# Shaping a minibinder for the strand edge of TsaE

The starting design is a 74-residue minibinder that lays its fourth strand alongside a strand of the target and rests its helix against an adjoining loop. The target is the tRNA threonylcarbamoyladenosine biosynthesis protein TsaE from Sulfurihydrogenibium. Nothing here is measured experimentally: all structures and binding effects are computational predictions.

Target sequence: MGRIIIKNLEELDKLTKEIAKNLKGNEIILLEGDLGAGKTTFTKYLLKNLGVDEDVTSPTFTVMNQYESPNFDIYHIDMYRVNDIDISDLIGNGLIIIEWPKIEIRCDDCKVIKIKIEPLEDDSRIFEINQ

Starting binder sequence: RPIPEAEYRFGEDVLVRVKLVRELPGGVSVYDFWIRIRHRGRSRLFLVYADVRDSAVRETAREFAAELRRQLAQ

Structure prediction before any mutation:
Amino acid sequence: MGRIIIKNLEELDKLTKEIAKNLKGNEIILLEGDLGAGKTTFTKYLLKNLGVDEDVTSPTFTVMNQYESPNFDIYHIDMYRVNDIDISDLIGNGLIIIEWPKIEIRCDDCKVIKIKIEPLEDDSRIFEINQ
Amino acid sequence: RPIPEAEYRFGEDVLVRVKLVRELPGGVSVYDFWIRIRHRGRSRLFLVYADVRDSAVRETAREFAAELRRQLAQ
């Protein structure tokens, strides 16, 4: 459990580099935060630091977009407009990143990383990271 | 006339698998569309949920795939 204040994009890059270093491709990252808190920006930096060499965009009309990286597949899910999704075939087969999580993860062997992003008054963000 | 499950191929680069999620009144149902597109030697997977007339599922799958291909070309 840790709280980290990120003051600018350079610090976000360093944070996402450190997170990327420890990912094995079997984790589920749950991104929480209000609209505009920085969830999609965090995802873009994380995917860049995982070696994704294409533009990362938030899904507009899709619920899920898949990306390839050198080491494992990455599934970016945005649950803003849906209440449920069946990800059972994805668990253990890549990194899953869920914005606006609305489902409980019920598996014995999945590793779940909960990240909450809260804006501060000076454009800084507080990241709470729980594993 | 709901379609419980279907698979459509549009050319060599697009595969769409469709599953019925829930029936609605009036010949409309909620479907999930799992869309695989091969683009510049890479395979990309997308998921779309939509309310669709049961008679229009195949054409709707084509339209979603076409829009995603346009977005990938950017």

Binder Leu45 and Leu47 form backbone hydrogen bonds with target Val63, Met64 and Gln66. Their side chains, along with binder Trp34, lean on target Met64, and Leu47 also reaches Ile85. Binder Phe46 lies against target Thr62 and Asn65, while binder Arg42 and Arg44 make salt bridges in the target's acidic Asp53–Glu54 loop. Binder Val48, Phe64, Glu67 and Leu68 gather around target Phe61.

Every substitution is in the binder. Each design is made from, and compared with, the reference: the best design so far, initially the starting one.

## Lysine in place of Leu47

What does lysine do at this position in the fourth strand? Computed binding goes down. Leu47 sits among target Val63, Met64 and Ile85, and the lysine design has no reliable placement, so its contacts are unknown. A charged tip probably suits these nonpolar neighbors poorly.

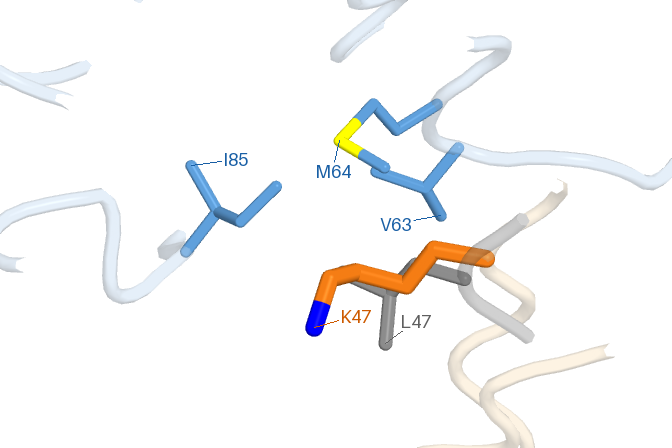
Lysine in place of Leu47 near target Val63, Met64 and Ile85, with the old side chain gray, the new one orange and target residues blue. In every panel, a dashed line is a polar contact in that particular model; only those that persist from model to model count as bonds in the text.

## Glutamate in place of Leu45

How does glutamate fare two residues earlier in the strand? The design is predicted to bind much more weakly. Leu45 touches target Met64 and Gln66, whereas the new complex is too uncertain to interpret. Negative charge may be unwelcome at a site that already holds several acidic residues.

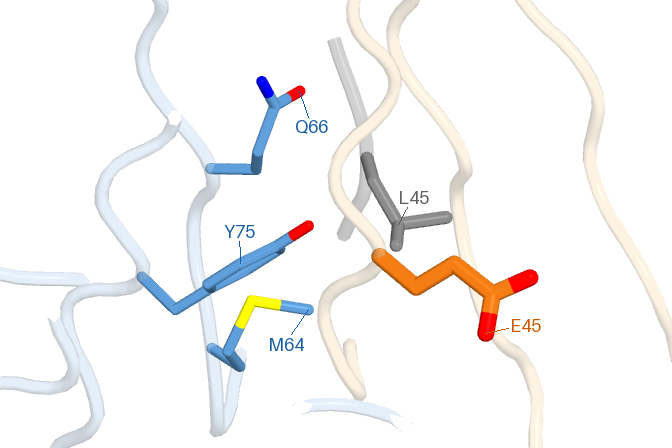
Glutamate in place of Leu45, overlaid on the reference's pose, with target Met64, Gln66 and Tyr75.

## Tyrosine, threonine and phenylalanine in place of Leu45, Phe46 and Val48

What follows from these three substitutions in the strand? Computed binding falls sharply, and no dependable arrangement emerges. The original side chains cover the target from Phe61 to Gln66. New rings at 45 and 48 might crowd the pairing, and threonine offers less surface than Phe46, but their effects cannot be separated.

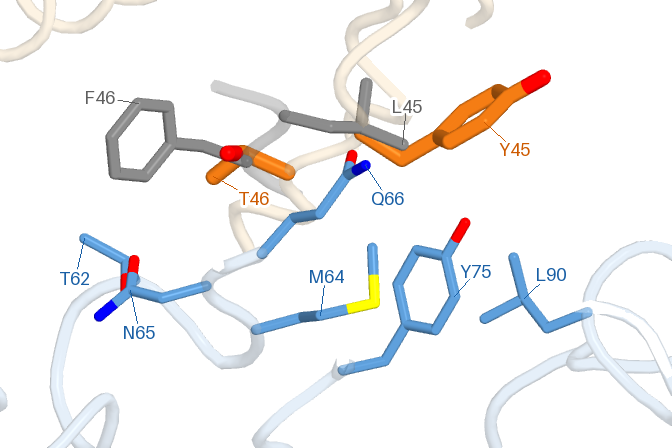
Tyrosine in place of Leu45 and threonine in place of Phe46, near target Thr62, Met64, Asn65 and Gln66.

## Proline, glutamine and glutamine in place of Arg42, Arg44 and Leu45

What happens when the early part of the strand changes this way? Much weaker binding is predicted, with the binder's position unresolved. Neutral residues cannot keep the arginines' salt bridges to target Asp53 and Glu54. Proline could also distort the strand, and glutamine is more polar than the leucine that meets target Met64. Any of these may contribute.

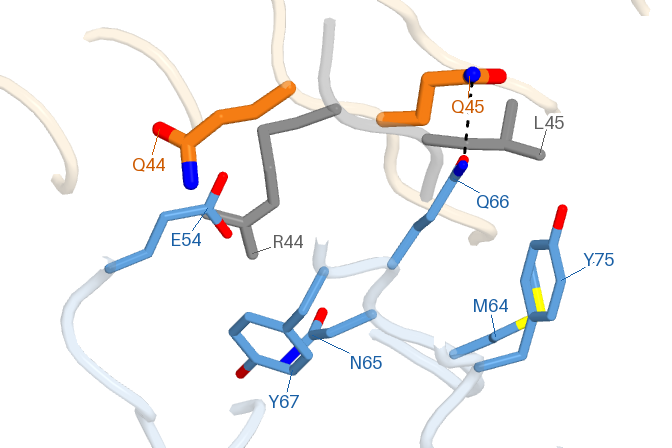
Glutamines in place of Arg44 and Leu45, near target Glu54, Met64, Gln66 and Tyr67.

## Tryptophan and alanine in place of Leu47 and Phe64

How does a larger strand residue combine with a smaller helix residue? Computed binding drops a long way, leaving no trustworthy model of the complex. Tryptophan may be too bulky for leucine's spot by target Val63, Met64 and Ile85, while alanine lacks the ring that meets target Phe61. Neither is tested alone.

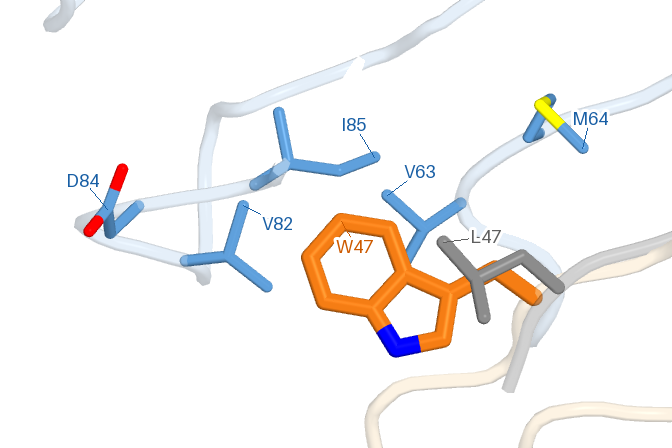
Tryptophan in place of Leu47, near target Val63, Met64 and Ile85.

## Arginine in place of Tyr49

What does arginine do farther along the strand? This design is predicted to bind much more tightly and becomes the reference. Tyrosine only grazes target Val63, Asp84 and Ile85. Arginine rests against Val82, forms a salt bridge with Asp84 and hydrogen-bonds to that residue's backbone. Its reach and positive charge appear well matched to this acidic loop.

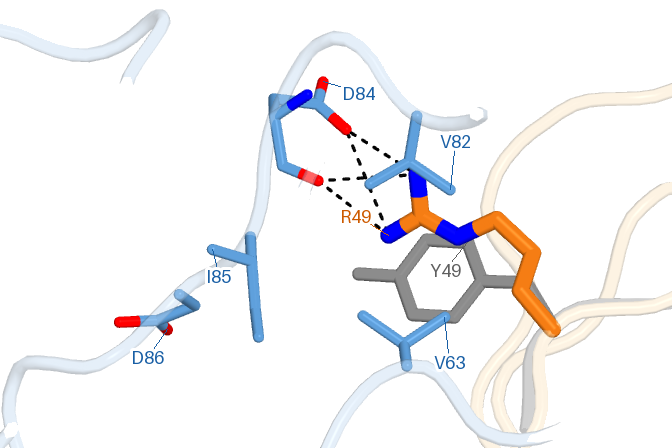
Arginine in place of Tyr49, with target Val63, Val82, Asp84, Ile85 and Asp86.

## Serine, tryptophan and arginine in place of Arg49, Phe64 and Glu67

Where do one strand and two helix substitutions leave the design? Computed binding goes down. Serine merely brushes target Val63 and Val82, giving up arginine's bonds to Asp84, while both new helix residues still meet target Phe61. The loss at 49 is the likeliest cause, though it is not isolated.

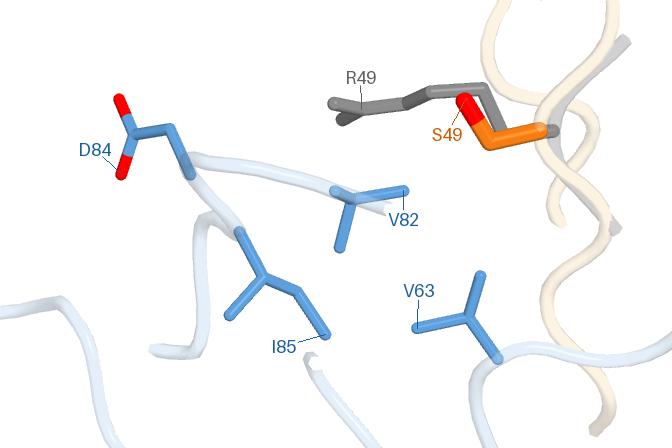
Serine in place of Arg49, with target Val63, Val82, Asp84 and Ile85.

## Lysine in place of Ser43

What is the effect of lysine at this strand position? Computed binding is essentially unchanged, and the reference keeps serine. Both side chains make only glancing contact with target Gln66 and Glu68, so the added charge finds no firm partner.

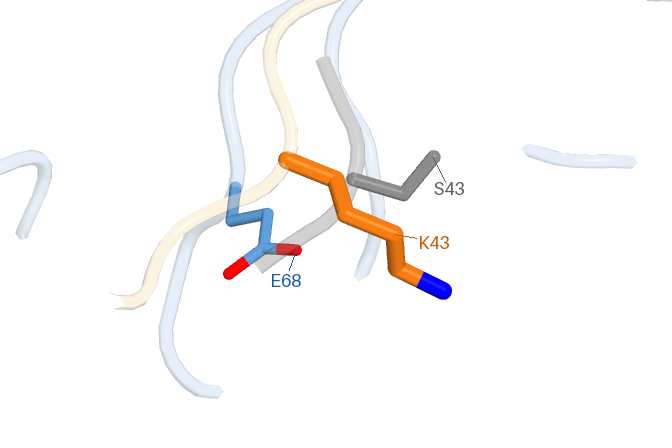
Lysine in place of Ser43, beside target Glu68.

## Arginine, methionine and leucine in place of Leu45, Leu47 and Gln71

How do two strand substitutions fare together with one in the helix? Tighter binding is predicted, and all three pass into the new reference. Arg45 gives up contact with target Met64 but keeps the hydrogen bonds to Gln66. Met47 retains leucine's partners, and Leu71 touches target Phe61 as well as glutamine's partner, Pro59. Fuller nonpolar coverage of that loop may help, but the credit belongs to the group.

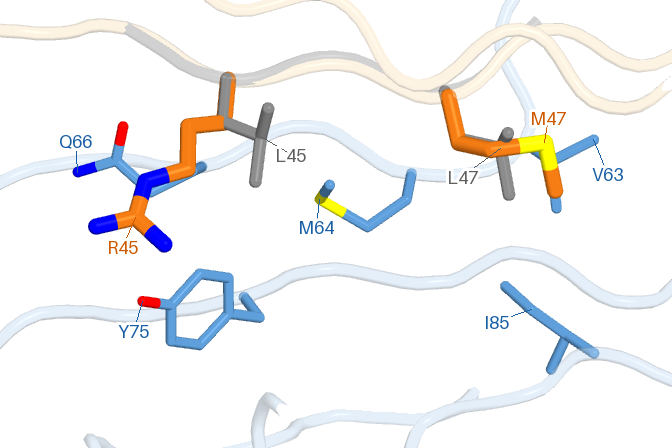
Methionine in place of Leu47 and arginine in place of Leu45, with target Val63, Met64, Gln66, Tyr75 and Ile85.

## Tyrosine and leucine in place of Arg42 and Met47

What comes of tyrosine at 42 with a return to leucine at 47? Computed binding goes down steeply, and the docking is uncertain. In this reference Arg42 lies against target Glu68, and Met47 against Val63, Met64 and Ile85. Since earlier designs accommodate leucine, suspicion falls partly on losing a positive charge near acidic residues.

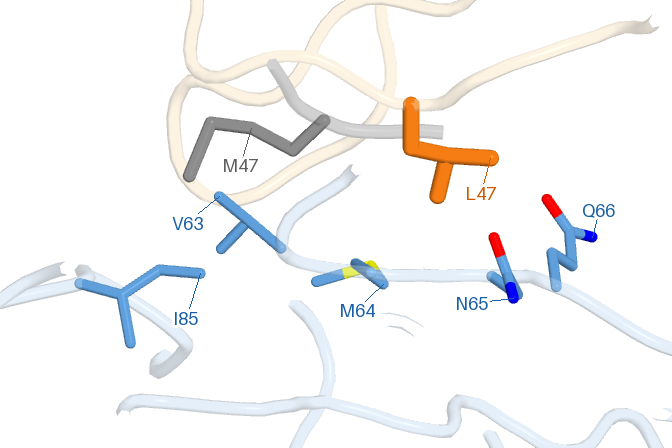
Leucine in place of Met47, near target Val63, Met64 and Ile85.

## Serine in place of Leu68

What does a small polar residue do here in the helix? The design is predicted to bind far more weakly. Leucine sits against target Phe61, which serine scarcely reaches. The ring seems to need a substantial nonpolar neighbor.

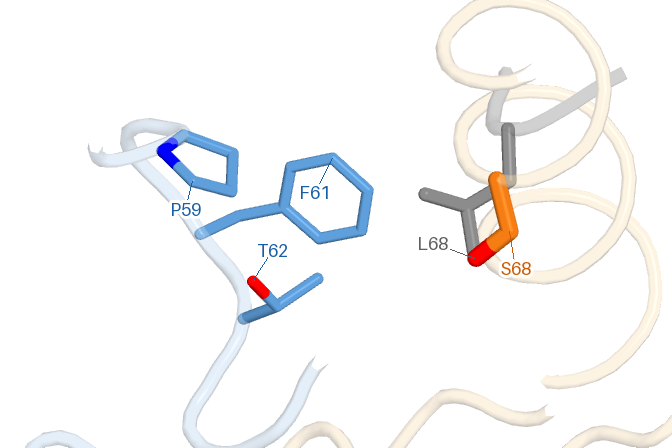
Serine in place of Leu68, with target Pro59, Phe61 and Thr62.

## Tryptophan and glutamine in place of Met47 and Arg49

How does this pair of strand substitutions turn out? There is a large fall in computed binding, and the model settles on no convincing placement. Glutamine cannot reproduce the salt bridge to target Asp84, and tryptophan may again crowd Val63, Met64 and Ile85. Their shares of the loss are unknown.

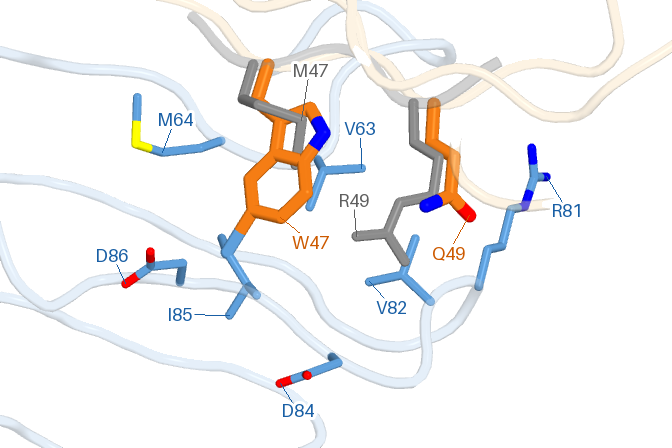
Tryptophan in place of Met47 and glutamine in place of Arg49, near target Val63, Met64, Val82, Asp84 and Ile85.

## Phenylalanine in place of Arg49

What if position 49 carries a nonpolar ring? Computed binding declines greatly. Phenylalanine keeps the contact with target Val82 but loses both the salt bridge and the hydrogen bond to Asp84. This single substitution suggests that arginine's value lies mainly in its charged tip.

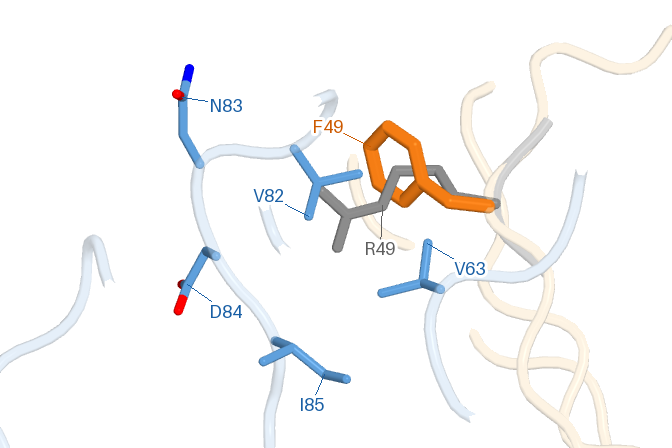
Phenylalanine in place of Arg49, with target Val63, Val82, Asp84 and Ile85.

## Tryptophan and asparagine in place of Glu67 and Leu68

What results from changing these helix neighbors? The prediction is much weaker binding. Trp67 still meets target Phe61, but Asn68 leaves the ring and only skims Thr62. Binder Leu71 also loses target Pro59 and Phe61, and binder Met47 loses target Met64. This wider loosening fits a need for leucine at 68, although tryptophan may contribute.

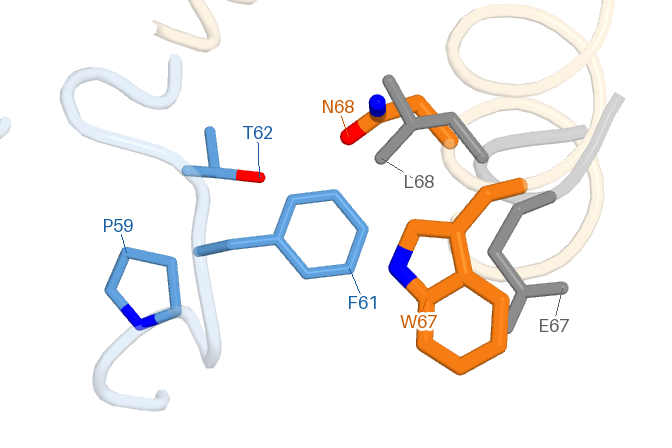
Asparagine in place of Leu68 and tryptophan in place of Glu67, with target Pro59, Phe61 and Thr62.

## Isoleucine in place of Phe46

How does one nonpolar strand residue compare with another? Computed binding is far lower with isoleucine, and its contacts cannot be read with confidence. Phenylalanine spans target Thr62 and Asn65, so its broad, flat shape probably matters beyond its nonpolar character.

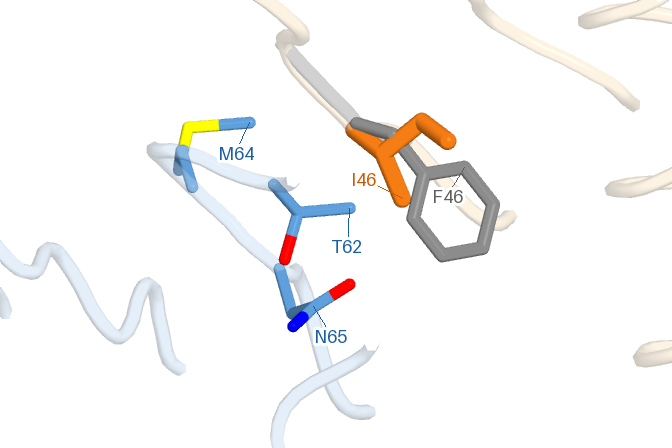
Isoleucine in place of Phe46, near target Thr62, Met64 and Asn65.

## Arginines in place of Glu5 and Glu67

What do charge reversals in the first strand and the helix bring? Computed binding goes up, and this design becomes the reference. The contacts do not explain it: position 5 has no lasting target partner before or after, and position 67 touches target Phe61 either way. General attraction to the acidic site is possible, although lysine at 43 brought no gain, and neither reversal is tested alone.

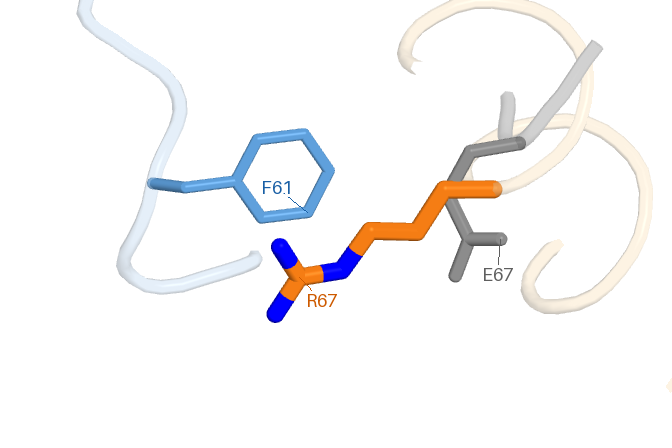
Arginine in place of Glu67, beside target Phe61.

## Leucine in place of Met47

What does leucine at 47 do on its own? The design is predicted to bind more weakly. Leucine keeps the backbone bonds to target Val63 and Met64 and still touches both, along with Ile85, but binder Trp34 loses its contact with Ile85. Flexible methionine may let this cluster fit together more closely.

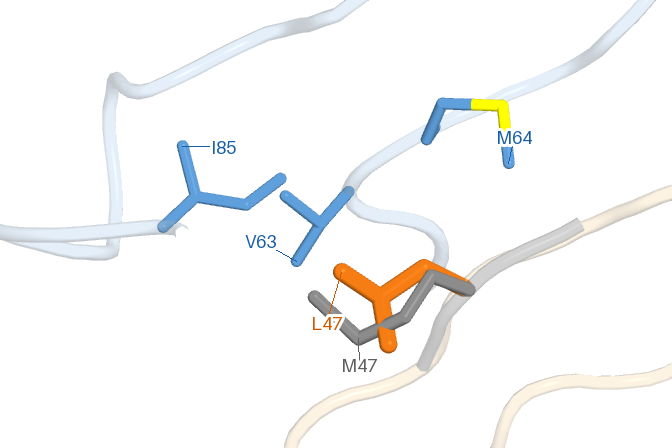
Leucine in place of Met47, with target Val63, Met64 and Ile85.

## The resulting design

The best design is the one that adds the arginines at 5 and 67, and it also carries forward Arg45, Met47, Arg49 and Leu71. It is predicted to bind much more tightly than the start, with a confidently modelled interface.

Final binder sequence: RPIPRAEYRFGEDVLVRVKLVRELPGGVSVYDFWIRIRHRGRSRRFMVRADVRDSAVRETAREFAARLRRLLAQ

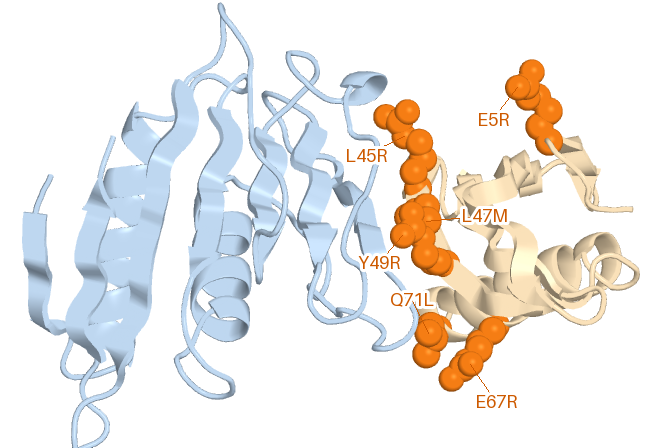
The whole final complex, with the target pale blue, the binder pale orange and side chains that differ from the start shown as orange spheres.

## What TsaE wants from a binder

The predictions favor a strand paired through binder positions 45 and 47 with target Val63, Met64 and Gln66. Position 47 needs a medium-sized nonpolar side chain, preferably methionine, sharing target Met64 and Ile85 with binder Trp34. Position 46 favors phenylalanine over isoleucine.

Arginines are favored where they can reach acidic partners. The clearest case is binder Arg49 with target Asp84. In the final model, binder Arg42 also pairs with target Asp53, Arg44 with Glu54, and Arg45 with Asp73 while hydrogen-bonding to Tyr75, though these arginines are never tested singly.

Target Phe61 favors a largely nonpolar cradle of binder Val48, Phe64, Leu68 and Leu71, with the firmest evidence for Leu68. The predictions argue against glutamate at 45, lysine at 47, aromatic rings at 49 and small polar residues at 68. Tryptophan at 47 also looks unfavorable, though it appears only alongside other substitutions.